How do you get a grip on a surface made mostly of polar side chains? That was the problem posed by this site on a Nif11 domain-containing protein from Spirochaeta isovalerica. Its helices and loops offered serines, histidines, acids and lysines, groups that are comfortable in water and need well-placed partners to make up for leaving it.

Here is the target: MKNFIDFIIDAAKDSKLSDEFSSHVNESSHQTISSWFKEKGYDVHENECKKIIDNKDSLSSKNLGLYPY

And here is the starting antibody Fv: VH: EVQLEQSGAELMKPGASVKISCKATGYTFTKSAIEWIKQRPGHSLEWIGEIGPKAGKTYYNEKVKGKVTFTADASSNTAYMQLSSLTSEDSAVYYCARGGSGLDYWGQGTTLTVSS VL: DIELTQSPATLSVTPGDSVSLSCRASQSVDDFVHWYQQKSHESPRLLIKYATTLESGIPSRFSGSGSGTDFTLSINSVETEDFGVYFCQQSYGIPSTFGGGTKLDIK

This is the structural model for those sequences.
């Protein structure tokens, strides 16, 4: 099963996936972001989902290692 | 000052539909989930579900699937919950609340009474 | 669904007493439990998030503890404004669920 690191790698290659994540993370609770990852084929622990939501401004598509310059 | 202002009390007949509104002020509406909670006298609080206000992604409690529809209008900072095919079991106070890290702000509640 | 069982159902105390309210989950929810206070004819108010974190603006006499399945809300030296109903909520899974509440009454 793919994890969060696998998600980061996949999102770097797929702008649609990256854009979906950025949109969803900005307006989700941690339990619904967990459900979203599962729908996409990623197993991301609830504690990691909490960290993601707590840091959502830093984890937008612009900040997921996709340097926009 | 975050505020969620809900539409007023509703008195409805069985079989009807109703739409409850929740207008947000004091924060960026599209940066937080809106969650909906039902409270019947003598029952626990019941999570109905959640909507992401910009993209419109919804999550429903399985118990209310087919009864409830969430929508949101980002231009008016308003979330909506529609209940269809009303029965007396739908009589309750309904709250909208801002999600994320616990439900930190709640609307004042909308009382729905369904009577024959 | 993850069931939350609150005890006791009612707790009668005198102002100045210290109390503990219990919330038990039917399975582990890590620390994904939140506590709310609801006074008569009012919306719930968030007190504690993630089991132990005091919400901004909430008096320090409130505290939370626990993880996994057993959670406690403590009120050190109850004041008259603290009487009302207290709910725990788990946000670990979908659907999110609430306990049945503990009513804190004046003795």
């Amino acid at each position: 099963m793919k994890n969060f690191i696998d998600f980061i790698i996949d999102a770097a290659k797929d702008s649609k996936l990256s854009d979906e994540f950025s949109s969803h993370v900005n307006e989700s609770s941690h339990q619904t972001i967990s459900s979203w990852f599962k729908e996409k084929g990623y197993d991301v622990h609830e504690n990691e989902c909490k960290k993601i939501i707590d840091n959502k401004d830093s984890l937008s598509s612009k900040n997921l290692g996709l340097y926009p310059y | 000052e975050v505020q969620l202002e809900q539409s007023g009390a509703e008195l409805m007949k069985p079989g009807a539909s109703v739409k409850i509104s929740c207008k947000a002020t004091g924060y960026t509406f599209t940066k937080s989930a809106i969650e909906w909670i039902k409270q019947r006298p003598g029952h626990s609080l019941e999570w109905i579900g959640e909507i992401g206000p910009k993209a419109g992604k919804t999550y429903y409690n399985e118990k209310v699937k087919g009864k409830v529809t969430f929508t949101a209008d980002a231009s008016s900072n308003t979330a909506y919950m529609q209940l269809s095919s009303l029965t007396s079991e739908d009589s309750a106070v309904y709250y909208c609340a801002r999600g994320g890290s616990g439900l930190d702000y709640w609307g004042q509640g909308t009382t729905l009474t369904v009577s024959s | 669904d993850i069931e939350l069982t609150q005890s006791p159902a009612t707790l009668s105390v005198t102002p100045g007493d210290s109390v503990s309210l219990s919330c038990r989950a039917s399975q582990s929810v890590d620390d994904f439990v939140h506590w709310y206070q609801q006074k008569s004819h009012e919306s719930p108010r968030l007190l504690i998030k993630y089991a132990t974190t005091l919400e901004s603006g909430i008096p320090s006499r409130f505290s939370g503890s626990g993880s996994g399945t057993d959670f406690t809300l403590s009120i050190n030296s109850v004041e008259t404004e603290d009487f009302g109903v207290y709910f725990c909520q788990q946000s670990y899974g979908i659907p999110s669920t609430f306990g049945g509440g503990t009513k804190l009454d004046i003795k």

Every structure was computed, and every change in binding reflected how a prediction model rated the interface, with nothing measured. Numbering runs sequentially along each chain. I will label antibody residues heavy or light, and all others belong to the target. Each design was built on the best one so far, which I will call the template.

## Design 1

We begin with heavy S32K and G52D, whose predicted interaction lost a great deal of strength against the template. Heavy Ser32, in CDR-H1, had only grazed the target's Asn26, Glu27 and Lys56, and heavy Gly52, in CDR-H2, had just brushed Glu27. The variant could not be placed reliably. Crowding or like charges might have been responsible, but there were no trustworthy contacts to check.

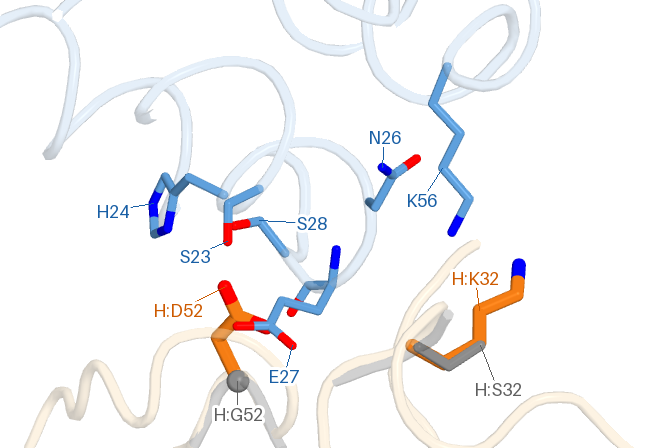
Heavy S32K and G52D are laid onto the earlier pose near Asn26, Glu27 and Lys56, with old side chains gray, new ones orange and target residues blue. These views use one predicted model apiece and draw its polar contacts as dashes; some don't hold up in repeat predictions, and the text doesn't count them.

## Design 2

Under heavy S32A and G52N, predicted affinity went down sharply. Again, no dependable arrangement emerged, although neither new residue was charged. Since serine to alanine is a modest change, I would suspect the loss of heavy Gly52, whose position may leave no room for a side chain. Neither design isolated it, though.

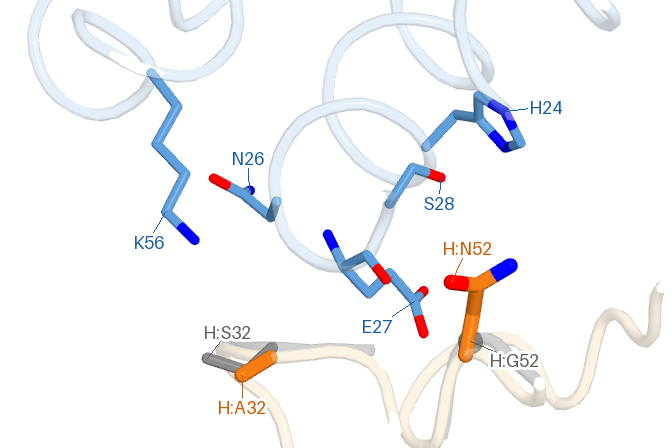
Heavy S32A and G52N are shown with the target's Asn26, Glu27 and Lys56.

## Design 3

Next, heavy K31R with G99S was compared with the template, and its predicted binding was judged better. Heavy Lys31 had offered only a backbone hydrogen bond to Lys56. Arginine kept it, packed against and hydrogen-bonded to Asn26, and formed a salt bridge with Asp57. Its broad guanidinium group can serve several partners at once. Heavy Ser99, in CDR-H3, just reached Ser29, where glycine had made no stable contact. The contacts pointed toward arginine, but the credit belonged to the pair, and both entered the template.

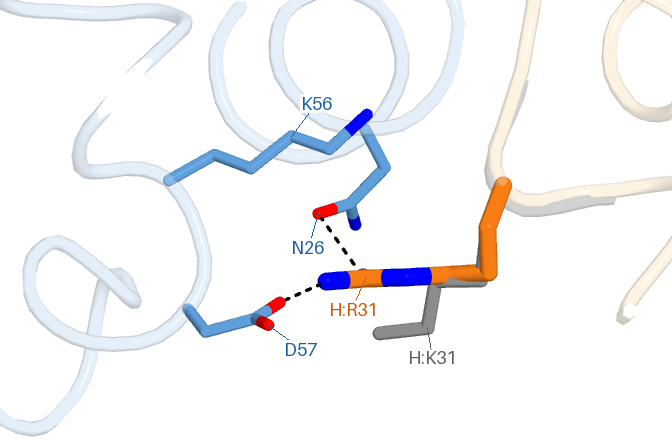
Heavy K31R is shown with the target's Asn26, Lys56 and Asp57.

## Design 4

With heavy K57N and light F32N, the modelled interaction kept about the strength of the template. Heavy position 57, in CDR-H2, traded its salt bridge with Glu39 for a hydrogen bond to Ser23 and still lay against His24. Light Phe32, in CDR-L1, had rested on His30, Glu46, Asn47 and Lys50, whereas asparagine scarcely reached Glu46. A gain may have offset a loss, or neither may have mattered much. The template stayed as it was.

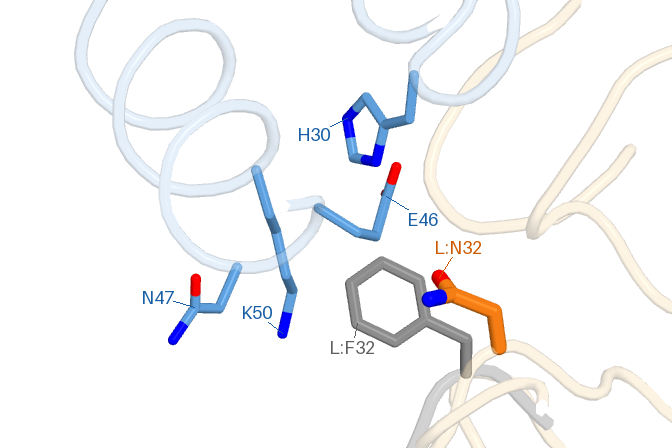
Light F32N is shown with the target's His30, Glu46, Asn47 and Lys50.

## Design 5

Under heavy K57Q alone, computed affinity went up. Glutamine also gave up the Glu39 salt bridge and stayed against His24, but it hydrogen-bonded to both Ser28 and the backbone of Ser23. Nearby, heavy Ala33 gained a backbone hydrogen bond with Glu27, while heavy Arg31 and Tyr59 lost some contacts. An amide of this length apparently suited the spot better than a positive charge did. The mutation was carried forward.

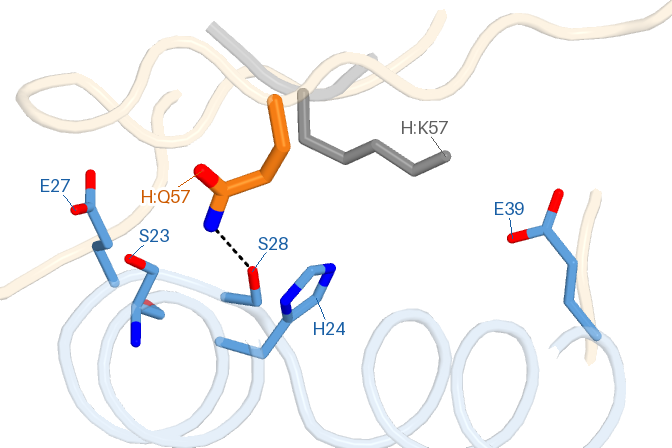
Heavy K57Q is shown with the target's Ser23, His24, Ser28 and Glu39.

## Design 6

Heavy R31T with light I94L was judged worse than the template in predicted binding. Threonine retained the backbone bond to Lys56 but lost the links to Asn26 and Asp57. Those seemed worth having, even though arginine placed a positive charge near Lys56. In CDR-L3, light Leu94 kept isoleucine's contacts with Gln31 and Ser35 but let go of Thr32, so either mutation could have contributed.

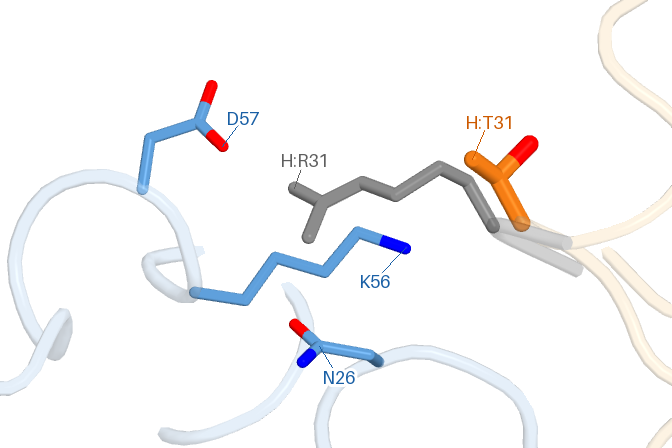
Heavy R31T is shown with the target's Asn26, Lys56 and Asp57.

## Design 7

The predicted interaction made by light Y92D and I94V lost strength against the template. Light Tyr92, also in CDR-L3, had leaned on Glu46, and aspartate replaced that ring with a negative charge beside another. The shorter light Val94 still touched Gln31 and Thr32 but missed Ser35. Repulsion was a plausible cause, with reduced packing perhaps adding to it.

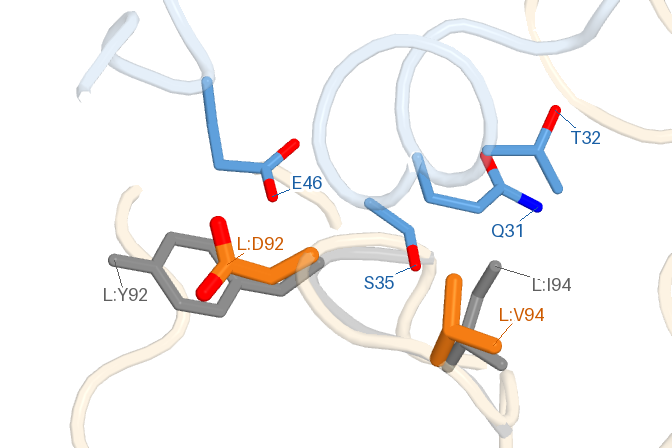
Light Y92D and I94V are shown with the target's Gln31, Thr32, Ser35 and Glu46.

## Design 8

Under heavy Y59F and light Y92H, expected affinity fell. In CDR-H2, heavy Phe59 still covered His24 and Thr32, but lacked the hydroxyl for tyrosine's hydrogen bond to His24. Heavy Gln57 switched to bonding with His24, abandoning Ser23 and Ser28. Light His92 stayed against Glu46 and added a hydrogen bond to it. That gain may have been outweighed by the disturbed heavy-chain network.

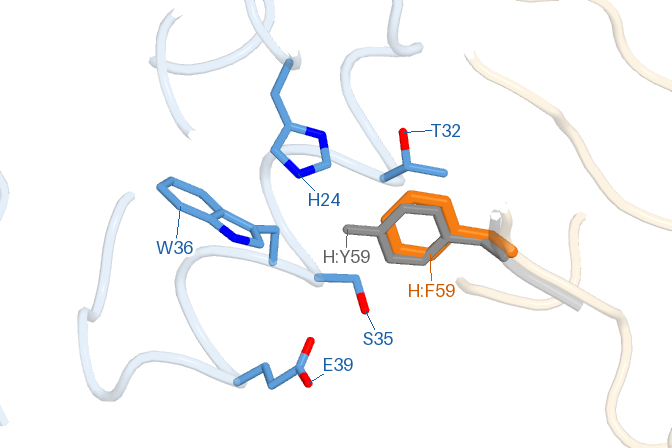
Heavy Y59F is shown with the target's His24 and Thr32.

## Design 9

Heavy A33P was then set against the template, and its modelled binding was judged equivalent. Alanine, in CDR-H1, had touched Ser28 and made a backbone hydrogen bond with Glu27. Proline, which has no backbone NH, lost that bond but spread its ring across Glu27, Ser28 and Ser29. The exchange looked roughly even, and the template kept alanine.

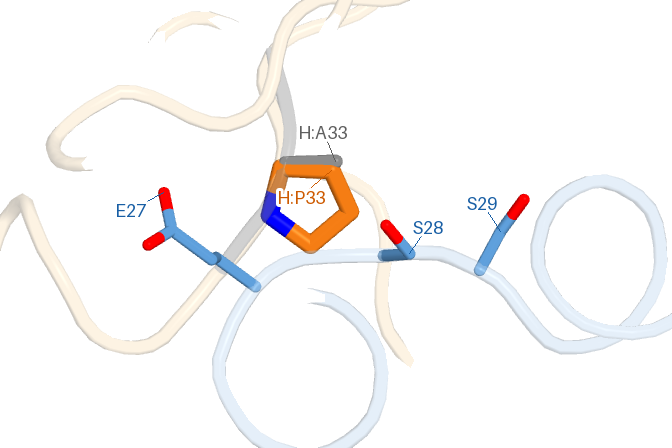
Heavy A33P is shown with the target's Glu27, Ser28 and Ser29.

## Design 10

With heavy R31M and light S91T, the computed interaction was weaker than the template's. Methionine lay against Asn26 and preserved the backbone bond to Lys56, but made neither the Asn26 hydrogen bond nor the Asp57 salt bridge. Light position 91, in CDR-L3, now bonded to His30 through its backbone instead of its side chain. With that second mutation as a caveat, length alone seemed a poor substitute for arginine's charged tip.

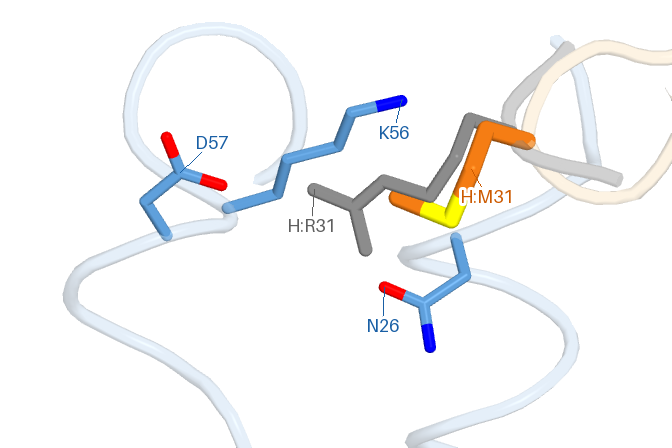
Heavy R31M is shown with the target's Asn26, Lys56 and Asp57.

## Design 11

Under heavy E50S and light Y50D, predicted affinity dropped steeply. Heavy Glu50, in CDR-H2, had hydrogen-bonded to Thr32 and to both the backbone and side chain of Ser29. Serine hardly reached Thr32. In CDR-L2, light Asp50 gained a salt bridge to Lys50 but gave up tyrosine's packing there and its hydrogen bond to His30. Heavy Gln57 also lost its bonds to Ser23 and Ser28. One new ion pair apparently could not replace so much, though the blame could not be divided.

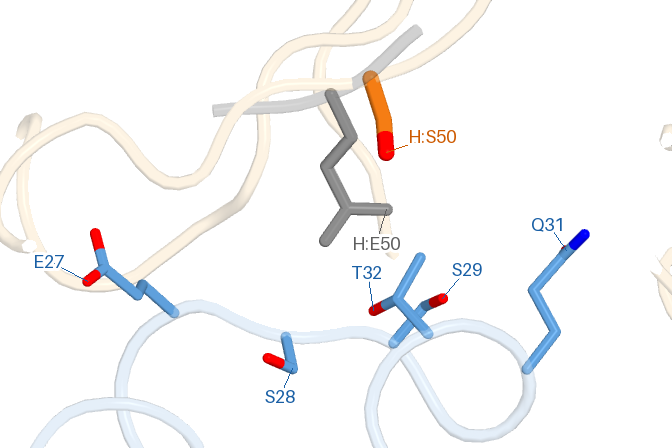
Heavy E50S is shown with the target's Ser29 and Thr32.

## Design 12

Light I94L on its own was judged about equal to the template in predicted binding, and was not adopted. As before, leucine touched Gln31 and Ser35 and lost Thr32. This told us something about design 6: because leucine alone cost little, the decline there probably came from removing heavy Arg31.

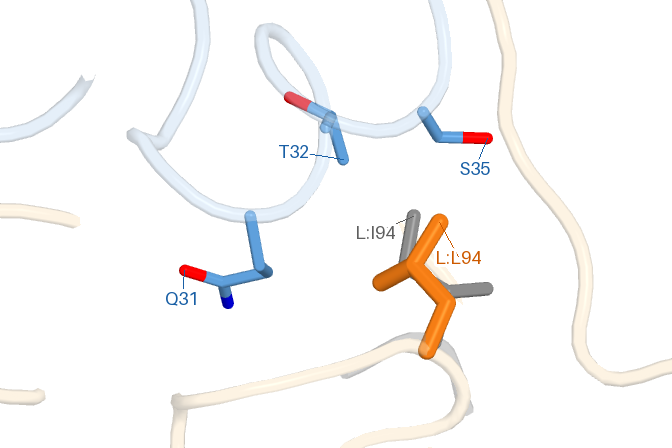
Light I94L is shown with the target's Gln31, Thr32 and Ser35.

## Design 13

The modelled interaction made by heavy S32I and A33P gained strength over the template. Proline again exchanged the backbone bond for packing across Glu27, Ser28 and Ser29, while isoleucine only skimmed Asn26 and Lys56. Elsewhere, heavy Thr30 gained a backbone hydrogen bond to Asn26, heavy Glu35 bonded to Gln31, and light Tyr50 settled against His30.

Since proline alone had been neutral, the gain seemed to need isoleucine, alone or in combination. Its own contacts did not explain why, so it may have helped shape CDR-H1. Both mutations joined the template.

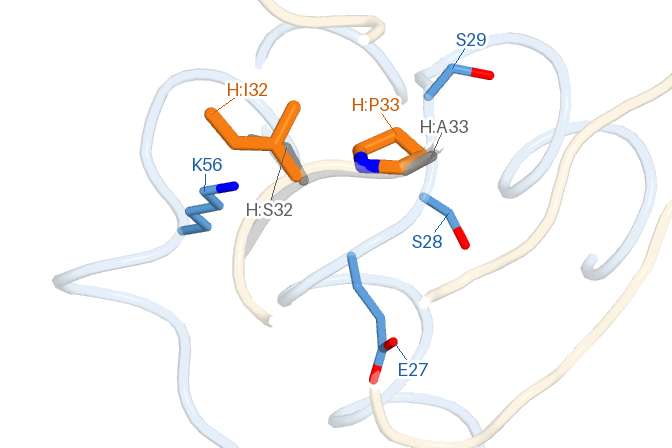
Heavy S32I and A33P are shown with the target's Glu27, Ser28, Ser29 and Lys56.

## Design 14

Under heavy A55S and light Y92D, expected affinity went down by a large margin. In CDR-H2, heavy Ser55 kept alanine's backbone bond to Glu27 and added one from its hydroxyl. However, the bonds from heavy Glu35 to Gln31 and heavy Gln57 to Ser23 disappeared. Light Asp92 once more put a like charge beside Glu46 in place of a ring.

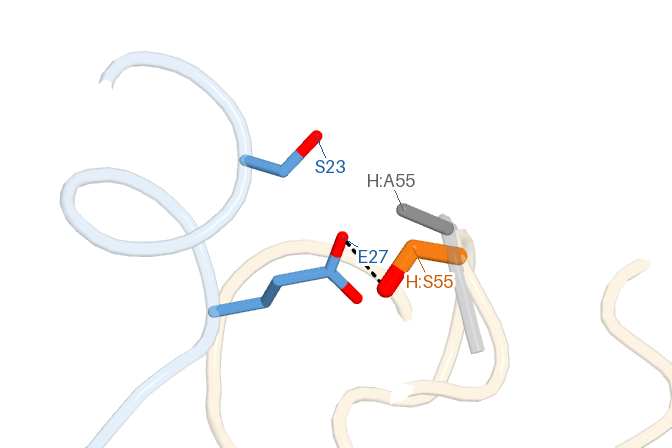
Heavy A55S is shown with the target's Ser23 and Glu27.

## Design 15

Heavy A55S by itself was judged worse than the template in computed binding. The extra bond to Glu27 returned, and the same bonds to Gln31 and Ser23 were lost. So a new hydrogen bond could be a net cost, perhaps by shifting its neighbours. The larger fall in design 14 suggested that light Asp92 had added a penalty of its own.

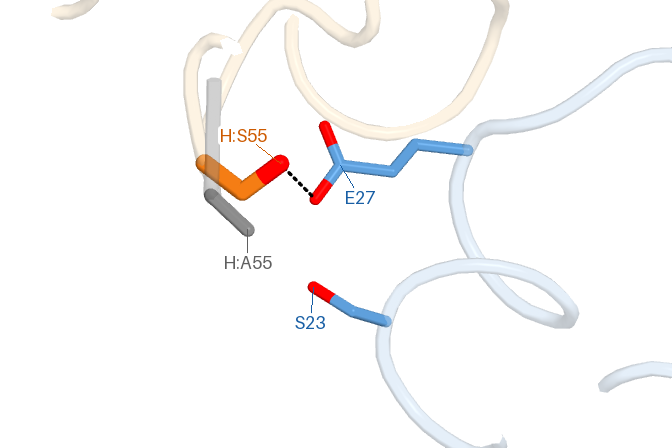
Heavy A55S is shown on its own with the target's Ser23 and Glu27.

## Design 16

With light Y92F and I94L, the predicted interaction roughly matched the template's. Phenylalanine rested on Glu46 as tyrosine had, suggesting that the hydroxyl was dispensable. Leucine kept the contacts with Gln31 and Thr32 and added Ser35, while heavy Glu35 lost its bond to Gln31. Neither mutation was kept.

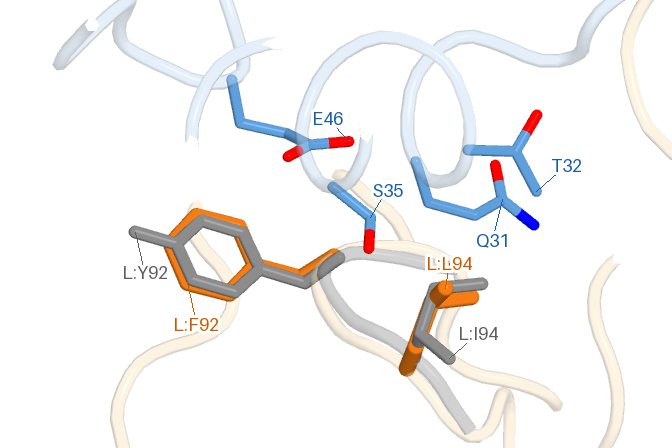
Light Y92F and I94L are shown with the target's Gln31, Thr32, Ser35 and Glu46.

## What the site asked for

The best overall was design 13, carrying heavy K31R, S32I, A33P, K57Q and G99S. Its predicted binding was far better than that of the starting antibody, though its interface was modelled with only moderate confidence.

Here is its sequence: VH: EVQLEQSGAELMKPGASVKISCKATGYTFTRIPIEWIKQRPGHSLEWIGEIGPKAGQTYYNEKVKGKVTFTADASSNTAYMQLSSLTSEDSAVYYCARSGSGLDYWGQGTTLTVSS VL: DIELTQSPATLSVTPGDSVSLSCRASQSVDDFVHWYQQKSHESPRLLIKYATTLESGIPSRFSGSGSGTDFTLSINSVETEDFGVYFCQQSYGIPSTFGGGTKLDIK

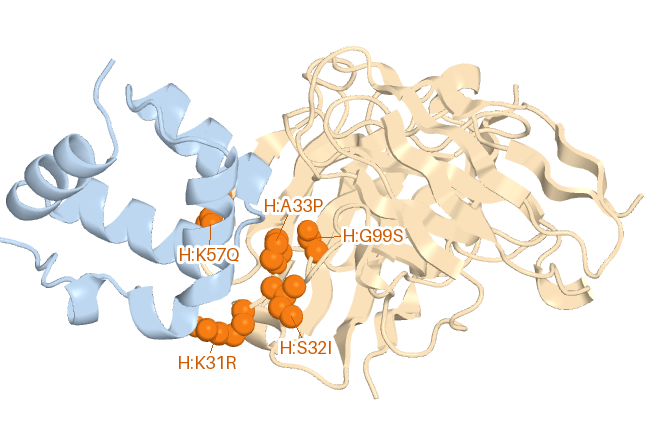
The final complex is shown with the target pale blue, the antibody pale orange and the side chains that differ from the start as orange spheres.

So what did the predictions favor? On the heavy chain, they favored polar groups with the right reach: Arg31 for the target's Asn26 and Asp57, Gln57 for Ser23 and Ser28, Glu50 for Ser29 and Thr32, and Tyr59 for His24. Heavy Pro33, paired with Ile32, covered the loop from Glu27 to Ser29, while the backbone of heavy Lys54 and Ala55 held Glu27.

On the light chain, the favored designs kept aromatic rings at positions 32, 50 and 92, over His30, Glu46 and Lys50, and a serine at 91 bonded to His30. Isoleucine and leucine served about equally at light 94.

The predictions argued against serine at heavy 55, an acid facing Glu46 and the loss of heavy Arg31. From paired mutations only, they also discouraged replacing heavy Gly52, Glu50 or Tyr59, or light Tyr50. Above all, they favored keeping the existing hydrogen-bond network intact over adding one attractive contact at its expense.